Substitutions in a minibinder against a Frankiaceae polyketide cyclase

The target was a polyketide cyclase from Frankiaceae, or possibly one domain of it: MEVYAAFAESDRRARWVRLPGKADQGNRYDVSLGGTELLRSTMRIGDSVERIERRTHTLQLVPGRLVVFTYEAVVNDQVRWVSLVSVGLRDSREQAAGTKLTWTEQYVLLVMTGDGADDVAHLRGGTGLHLNGLSAALGEGSAMRSVTPLNGR

The starting binder had this sequence: ERIRFLEELNRQLRDLGGGELQAFQQTELIIPPMSREELIRQFEENLEEFFEEMKTFSGPNSATAEELVEFYREQFEEIVEER

Predicted starting complex, target first:
Amino acid sequence: MEVYAAFAESDRRARWVRLPGKADQGNRYDVSLGGTELLRSTMRIGDSVERIERRTHTLQLVPGRLVVFTYEAVVNDQVRWVSLVSVGLRDSREQAAGTKLTWTEQYVLLVMTGDGADDVAHLRGGTGLHLNGLSAALGEGSAMRSVTPLNGR
Amino acid sequence: ERIRFLEELNRQLRDLGGGELQAFQQTELIIPPMSREELIRQFEENLEEFFEEMKTFSGPNSATAEELVEFYREQFEEIVEER
Repeated sequence: MEVYAAFAESDRRARWVRLPGKADQGNRYDVSLGGTELLRSTMRIGDSVERIERRTHTLQLVPGRLVVFTYEAVVNDQVRWVSLVSVGLRDSREQAAGTKLTWTEQYVLLVMTGDGADDVAHLRGGTGLHLNGLSAALGEGSAMRSVTPLNGR
Repeated sequence: ERIRFLEELNRQLRDLGGGELQAFQQTELIIPPMSREELIRQFEENLEEFFEEMKTFSGPNSATAEELVEFYREQFEEIVEER
């Protein structure tokens, strides 16, 4: 239940889901079924500025077992990709009191840099680093066993 | 409206002859207790891998890769300190 709450409760989710840069005042954290989470920030890169947005729509909540949502990754008002994410949770057979989290993401690149490899790297790396943050936010009650198939997939 | 956004997006992608839908799966994170040292080590390994990948896309000037790495490092440190 604690891992589920980190996805399904807005105040818990805010501890580990943040965007690069400085957060905008207009952030909205409605992660209830059918709700919309809106995160906005501004990142300074050299002399230029990137406005970053993530719009998340919650599609399914099964307490303690499943969270399904979509999100839009937006940079300077241009949607770069859209993802459908399912987060499956079950008791770990390998660790008593542990939770096995399975993150499955299907995505479509709408605006590609070159052949899209850069965009995929942002998506994949960003997800992994946020999940590191999830583990840290859950404190000593969490341990991470990396099964990430970054190479060979 | 929220479901309508997804349906409209799928329609637009088909019209564009669009990009390949790719499944990305980070499977089987086991979340039982781990030491603070292990948390930091895993984060730093992931961050280094991310940085090396981002450098290949930034060209001669890697300022964007450096800014992203700095953000993720600062974010992780804040989360750890708040616990």

All structures and outcomes described here were computed predictions, and none was measured experimentally.

The first mutant combined F24D, in the binder's strand, with L39Q, in its second helix. Phe24 had grazed target Thr104, Glu105 and Tyr107, while Leu39 had rested against target Ser135 and Ala136. The mutant underperformed the starting design in silico, so that design remained the baseline. No reliable bound arrangement emerged, perhaps because glutamine suited Leu39's packing site poorly.

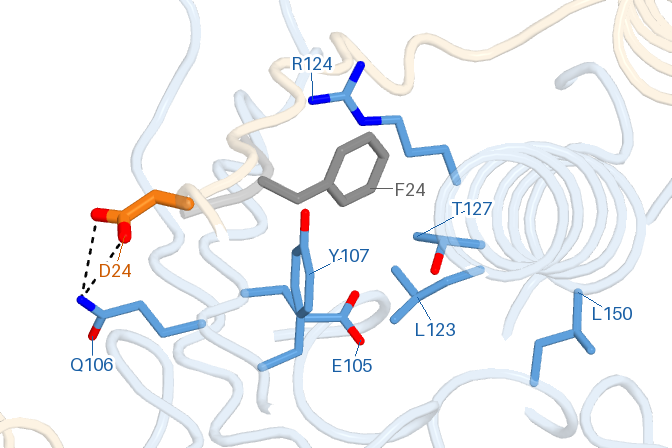
F24D near target Glu105, Gln106 and Tyr107, with the old side chain gray, the new one orange and target residues blue. In every panel, a dashed line is a polar contact in that particular model; the text goes by what most predictions agree on, which may be fewer bonds.

The second mutant carried two strand substitutions, F24E and T27Q. Like Phe24, Thr27 had made only light contact, in its case with target Leu101 and Thr102. The calculation favored the pair, which became the baseline. Glu24 stayed peripheral, but Gln27 paired its backbone with target Trp103, hydrogen-bonded to the Arg124 backbone and lay against Thr127. Binder Gln25 also gained a hydrogen bond to target Thr127. Glutamine's longer reach probably helped tie the strand to this target helix.

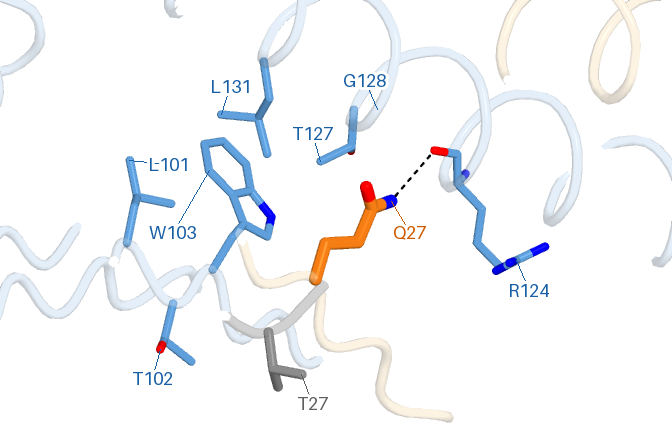
T27Q beside target Trp103, Arg124 and Thr127.

Next came Q27E and I31L in the strand, with L68I and F71K in the third helix. Gln27 had bonded to target Trp103 and Arg124, Ile31 had packed against target Val3, Leu134 and Leu138, and Leu68 and Phe71 had both met target Pro20. The calculation disfavored this mutant. Leu31 kept those packing partners, but Glu27 lost the bond to the target Arg124 backbone. Glutamate lacks glutamine's amide hydrogen-bond donor, which may have contributed.

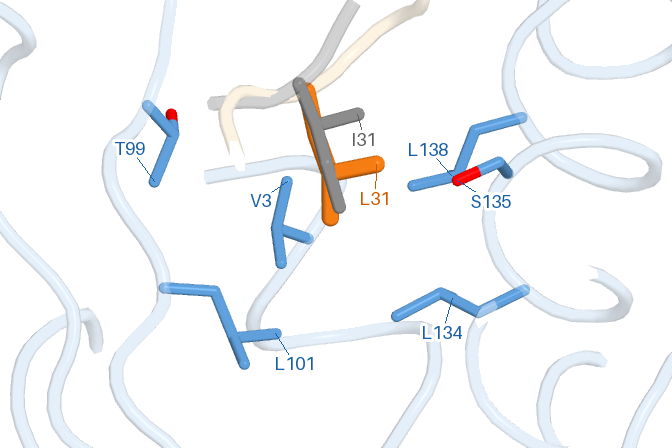
I31L among target Val3, Leu134 and Leu138.

Q22K, Q42M, E53D and F71A spanned the strand and the second and third helices. Both glutamines had been peripheral, Glu53 had formed a salt bridge with target Arg124, and Phe71 had covered target Arg18, Leu19 and Pro20. The mutant roughly matched the baseline in silico and was not kept. The salt bridge and ring packing disappeared, suggesting that neither was essential.

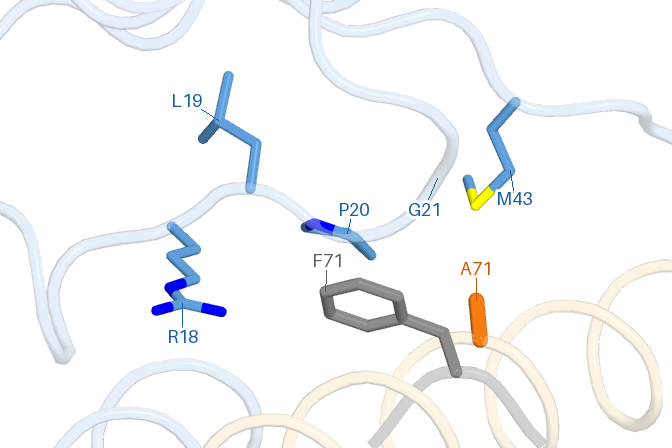
F71A beside target Arg18, Leu19 and Pro20.

The fifth mutant joined R2D and L13V, in the first helix, to Q25Y and L47H. Arg2 and Leu13 had made little or no contact. Gln25 in the strand had hydrogen-bonded to target Glu105 and Thr127, and Leu47 in the second helix had met target Leu129. The calculation strongly disfavored the set, and no dependable complex was predicted. Tyrosine may have been too bulky for the glutamine's site, or histidine too polar beside the target leucine.

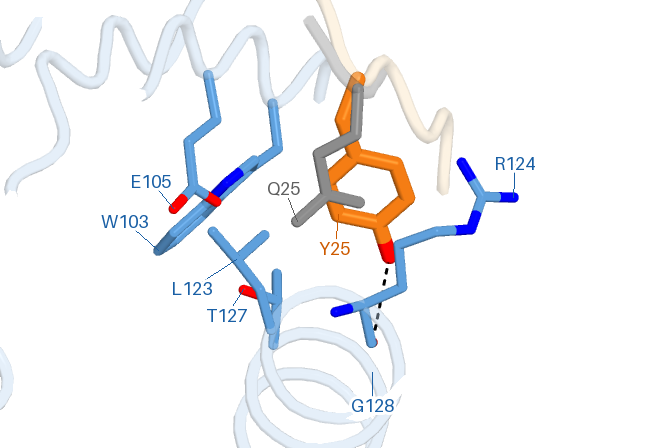
Q25Y near target Glu105, Arg124 and Thr127.

L29I, N46L, Y72S and Q75N were tried together. Leu29 in the strand had contacted target Leu101 and Leu131. In the helices, Asn46 had hydrogen-bonded to target Asn132, Tyr72 had covered target Leu129 and His130, and Gln75 had met target Arg18. This mutant underperformed in silico. Ile29 and Asn75 kept their partners, so the likelier causes were the hydrogen bond lost by Leu46 and the packing lost by the small Ser72.

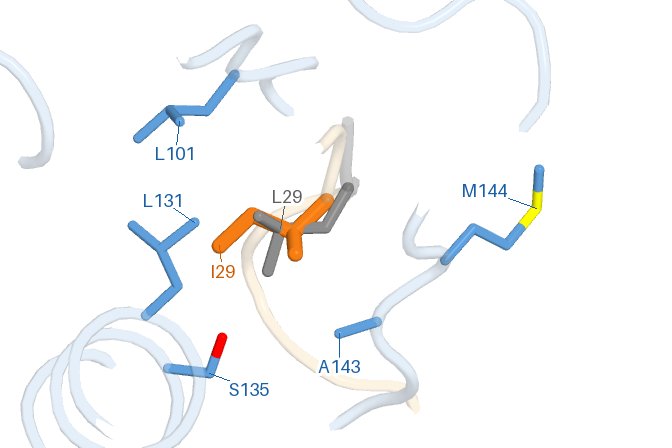
L29I beside target Leu101 and Leu131.

The seventh mutant paired Q12L with A23G. Gln12 in the first helix had made no lasting contact, whereas Ala23 in the strand had both packed and backbone-paired with target Tyr107. It outperformed the baseline in silico and replaced it. Gly23 kept the backbone bond, and binder Leu21 gained one with target Leu109. Glycine's flexibility may have let the strand pairing extend, though Leu12, still without a steady partner, could have stabilized its helix.

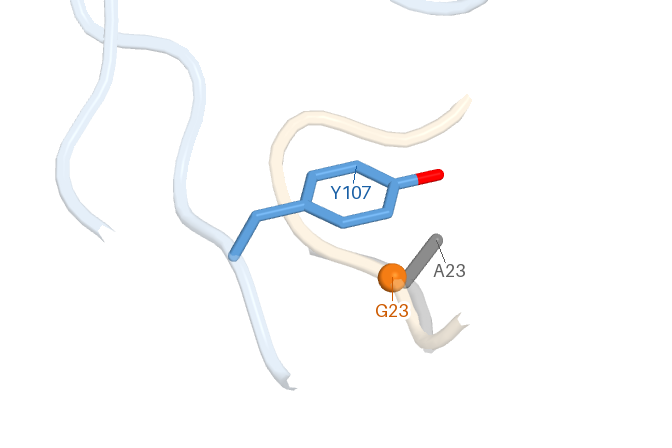
A23G beside target Tyr107.

Q27M, L29V and E44N followed. Gln27 had bonded to the target Arg124 backbone, Leu29 had touched target Leu131, and Glu44 in the second helix had lacked a partner. The mutant was disfavored by the calculation. Met27 packed more widely but lost that hydrogen bond, and Val29 met target Met144 instead of Leu131. As with Q27E, the result hinted that the amide mattered.

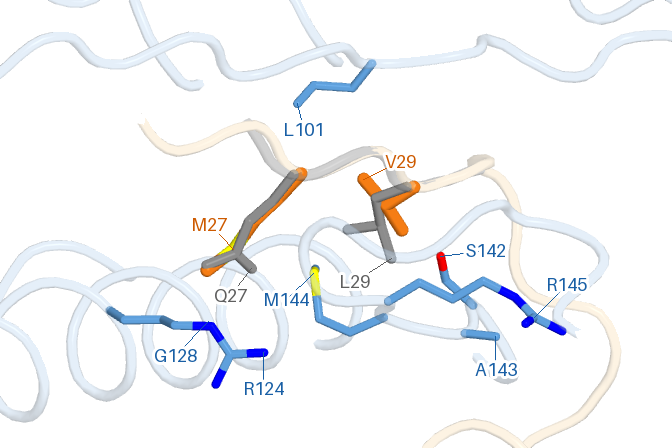
Q27M and L29V near target Leu101, Arg124 and Met144.

The ninth mutant altered the third helix and chain end through Y72A, Q75M and R83A. The old residues had met target Leu129, Arg18 and, faintly, Glu140, respectively. It underperformed by a wide margin in silico. Met75 stayed on target Arg18 and Ala83 reached target Ala137, but Ala72 hardly reached Leu129. Removing the tyrosine ring was again a plausible cause.

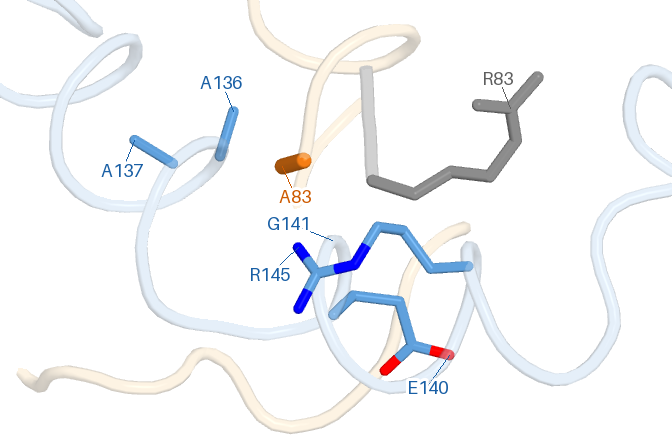
R83A near target Ala137 and Glu140.

G23L, E44Y and F76Y were then combined. Gly23 had paired with target Tyr107, Glu44 had been free, and Phe76 in the third helix had lain against target Asn132 and Ala136. The calculation heavily disfavored this mutant and could not place it reliably. Leucine may have crowded the strand, or Tyr76's hydroxyl may have fitted poorly against the target helix.

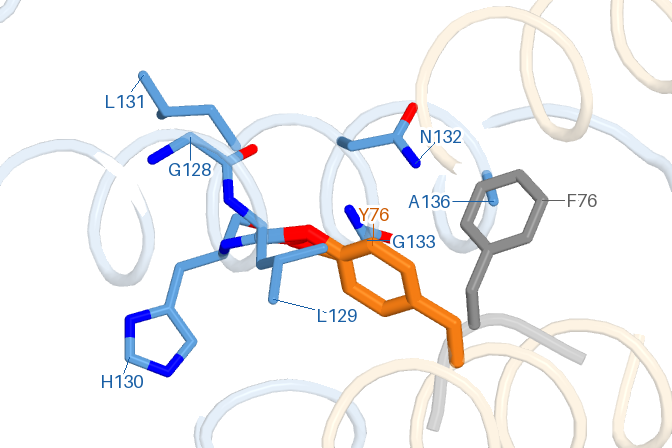
F76Y near target Asn132, Gly133 and Ala136.

The eleventh mutant carried F71L and R73F in the third helix. Phe71 had covered target Arg18 through Pro20, while Arg73 had made no steady contact. In silico, it fell far below the baseline. The binder shifted, Leu71 only brushed target Gly21, and binder Phe57 left target Ala117 and Ala121. Since F71A had been tolerated earlier, ring loss alone seemed an unlikely explanation, and Phe73 may have disturbed the binder's own packing.

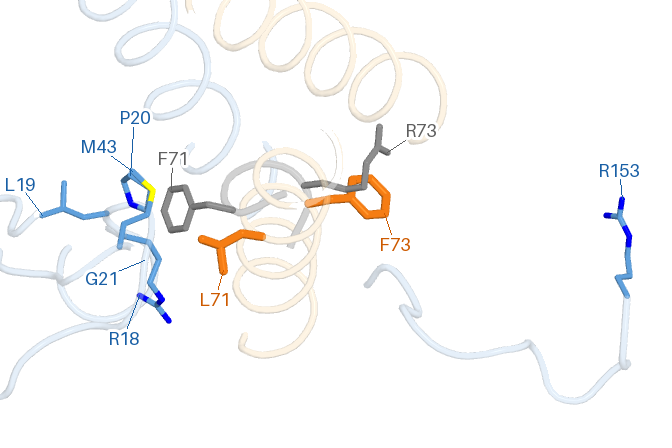
F71L and R73F with target Arg18, Pro20 and Gly21.

L16H, P32R and E67Q lay in the first helix, the loop after the strand and the third helix. Leu16 had lacked a partner, Pro32's backbone had bonded to target Gln95, and Glu67 had skimmed target Met43 through Gly46. Favored by the calculation, this mutant became the baseline. His16 met target Leu110, Arg32 lay against target Gln95, and Gln67 touched target Ile45 and bonded to the Gly46 backbone. Binder Phe5 and Glu20 also gained contacts, so a broader interface probably helped.

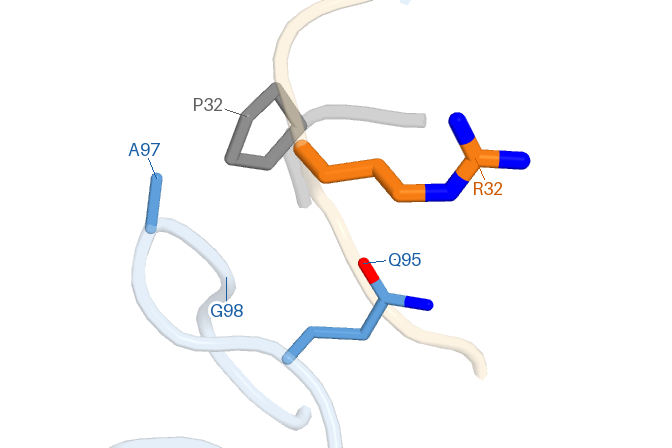
P32R near target Gln95, Ala97 and Gly98.

The thirteenth mutant spread F5I, Q42D, L47S and R73E over all three helices. Phe5 had contacted target Leu59 and Thr70, Leu47 had met target Leu129, and the others had touched little or nothing. It greatly underperformed in silico. Ile5 retained target Leu59, and Asp42 and Ser47 made new hydrogen bonds, but neither Ser47 nor binder Phe43 packed against target Leu129. Polar contacts apparently could not replace that hydrophobic cover.

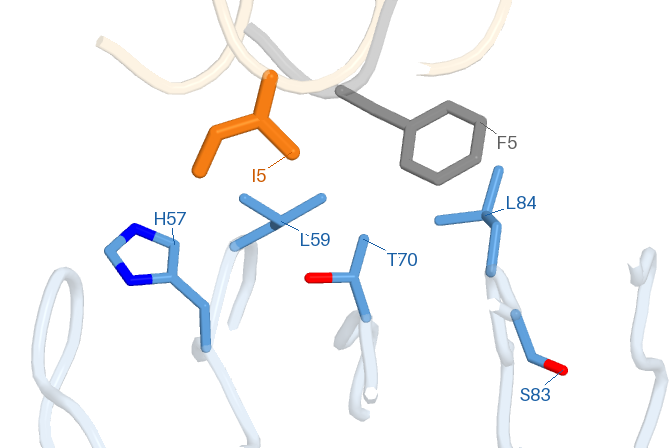
F5I near target His57, Leu59 and Thr70.

L13A, Q26K, M34Y and F71A came next. Leu13 had brushed target Val108 and Leu110, and Gln26 in the strand had met target Thr102 and Thr104. Met34 in the loop had grazed target Ser135, while Phe71 had by now settled on target Gly21, Met43 and Arg44. The mutant outperformed the baseline in silico and was carried forward. Ala13 packed against target Val108, Lys26 kept target Thr102, Tyr34 made a backbone bond with target Glu140, and Ala71 kept target Met43. Binder Phe5 and Leu6 gained packing, perhaps because the smaller Ala13 let the first helix sit closer.

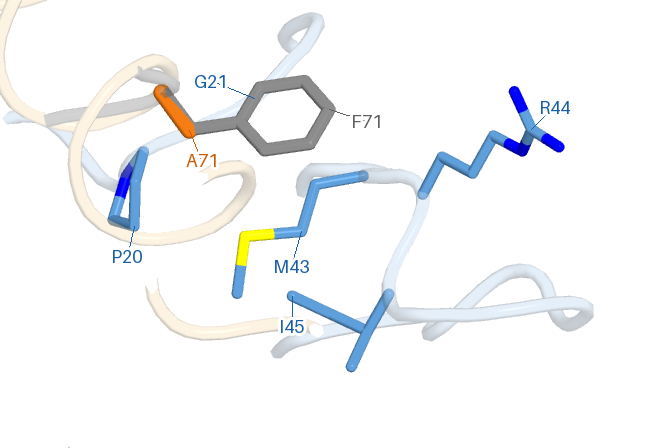
F71A near target Gly21, Met43 and Arg44.

The fifteenth mutant introduced leucines through K26L, F50L and A71L. Lys26 had touched target Thr102, Phe50 in the second helix had spanned target His122, Gly125 and Leu129, and Ala71 had met target Met43. The calculation disfavored it. Leu26 moved to target Thr104 and Leu71 kept its partner, but Leu50 no longer reached target Leu129. A broad ring probably covered the surface over the target glycine better.

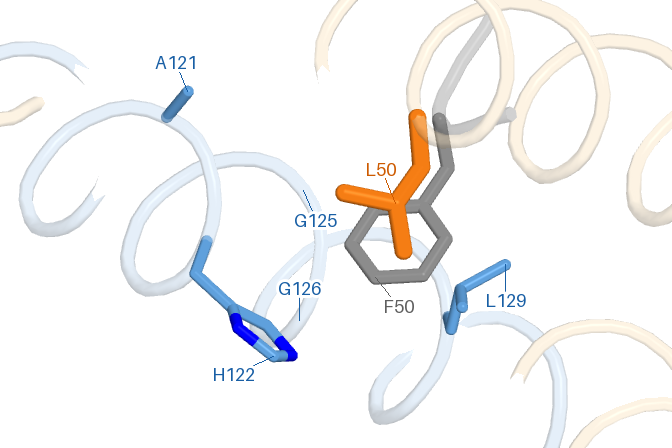
F50L beside target His122, Gly125 and Leu129.

F5P was then paired with L29Q. Phe5 had covered target Leu59, Gln60, Val68 and Leu84, and Leu29 had packed against target Leu101 and Leu131. The calculation showed no clear preference, and the baseline stood. Pro5 retained only target Leu84, while Gln29 kept its backbone bond to target Leu101 and its contact with Leu131. Neither original side chain appeared indispensable.

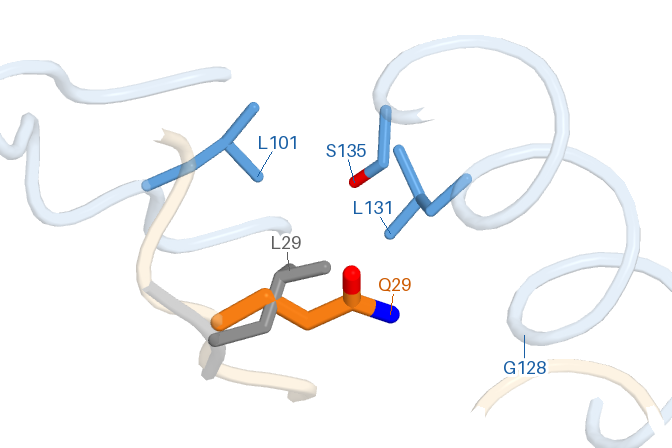
L29Q beside target Leu101 and Leu131.

The seventeenth mutant comprised L29T, I31W, Y34H and Q75W. Leu29 and Ile31 had shared a hydrophobic patch including target Leu101, Leu131 and Leu134. Tyr34 had bonded to target Glu140, and Gln75 to the backbone of target Arg18 and Leu19. It was strongly disfavored by the calculation. Thr29 lost target Leu131, Trp31 lost target Leu101 and Leu134, and His34 lost its backbone bond. Trp75 packed widely, but binder Glu78's salt bridge to target Arg18 vanished. The tryptophans may have been too large for these sites.

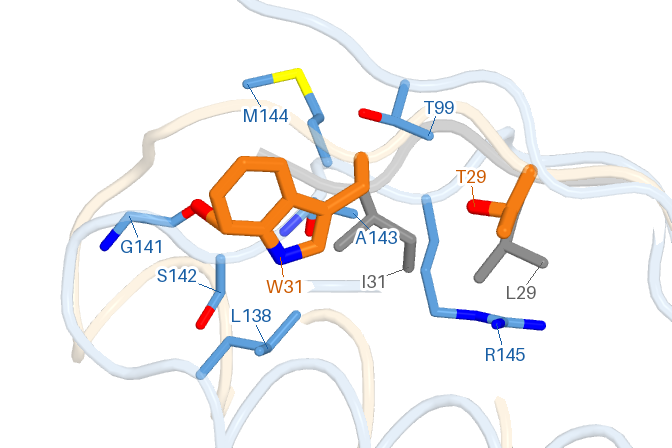
I31W and L29T near target Thr99, Leu138 and Ser142.

Another mutant combined S35A, N46D and L68S. Ser35 in the loop had grazed target Glu140, Asn46 had bonded to target Asn132, and Leu68 had bridged target Met43, Ile45 and His122. It underperformed severely in silico. Ala35 made no lasting contact, and Asp46 kept its bond while adding a salt bridge to target Arg145. Ser68 only brushed target Met43, and binder Ile31 lost some packing. These hydrophobic losses likely outweighed the new charge pair.

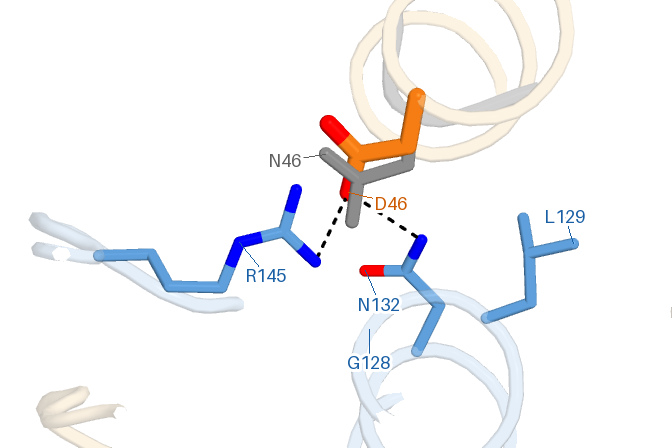
N46D near target Asn132 and Arg145.

The best design overall was the fourteenth mutant: ERIRFLEELNRLARDHGGGELQGEQKQELIIRPYSREELIRQFEENLEEFFEEMKTFSGPNSATAEQLVEAYREQFEEIVEER

It carried Q12L, L13A, L16H, A23G, F24E, Q26K, T27Q, P32R, M34Y, E67Q and F71A. It far outperformed the starting binder in silico, and its interface was predicted with confidence.

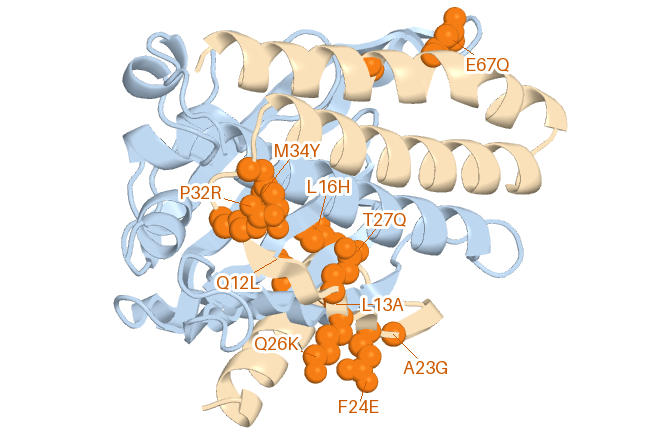
The whole final complex, with the target pale blue, the binder pale orange and side chains that differ from the start as orange spheres.

Because substitutions always came in groups, the preferences of single positions remained inferences. The predictions favored a binder strand, from Glu20 to Ile31, whose backbone paired with target Thr99 through Leu109. Along it they favored a small residue at position 23, glutamines at 25 and 27 to hydrogen-bond to the neighboring target helix, and a medium-sized aliphatic side chain at 31. They also favored a first helix lying on the target's sheet through Leu9, Leu12, Ala13 and His16.

In the other helices, the predictions favored keeping binder Phe43, Leu47, Phe50 and Tyr72 around target Leu129, Leu39 and Phe76 against target Ala136, and Leu68 against target Met43 and Ile45. Binder Asn46, Gln67 and Gln75 supplied amides for hydrogen bonds, while positions 5, 29, 53 and 71 tolerated some change. The calculation disfavored mutants that put small or polar residues at binder positions 47, 68 or 72, removed the amide at 27, or added bulk at 23, 25, 31 or 76, even when new contacts appeared.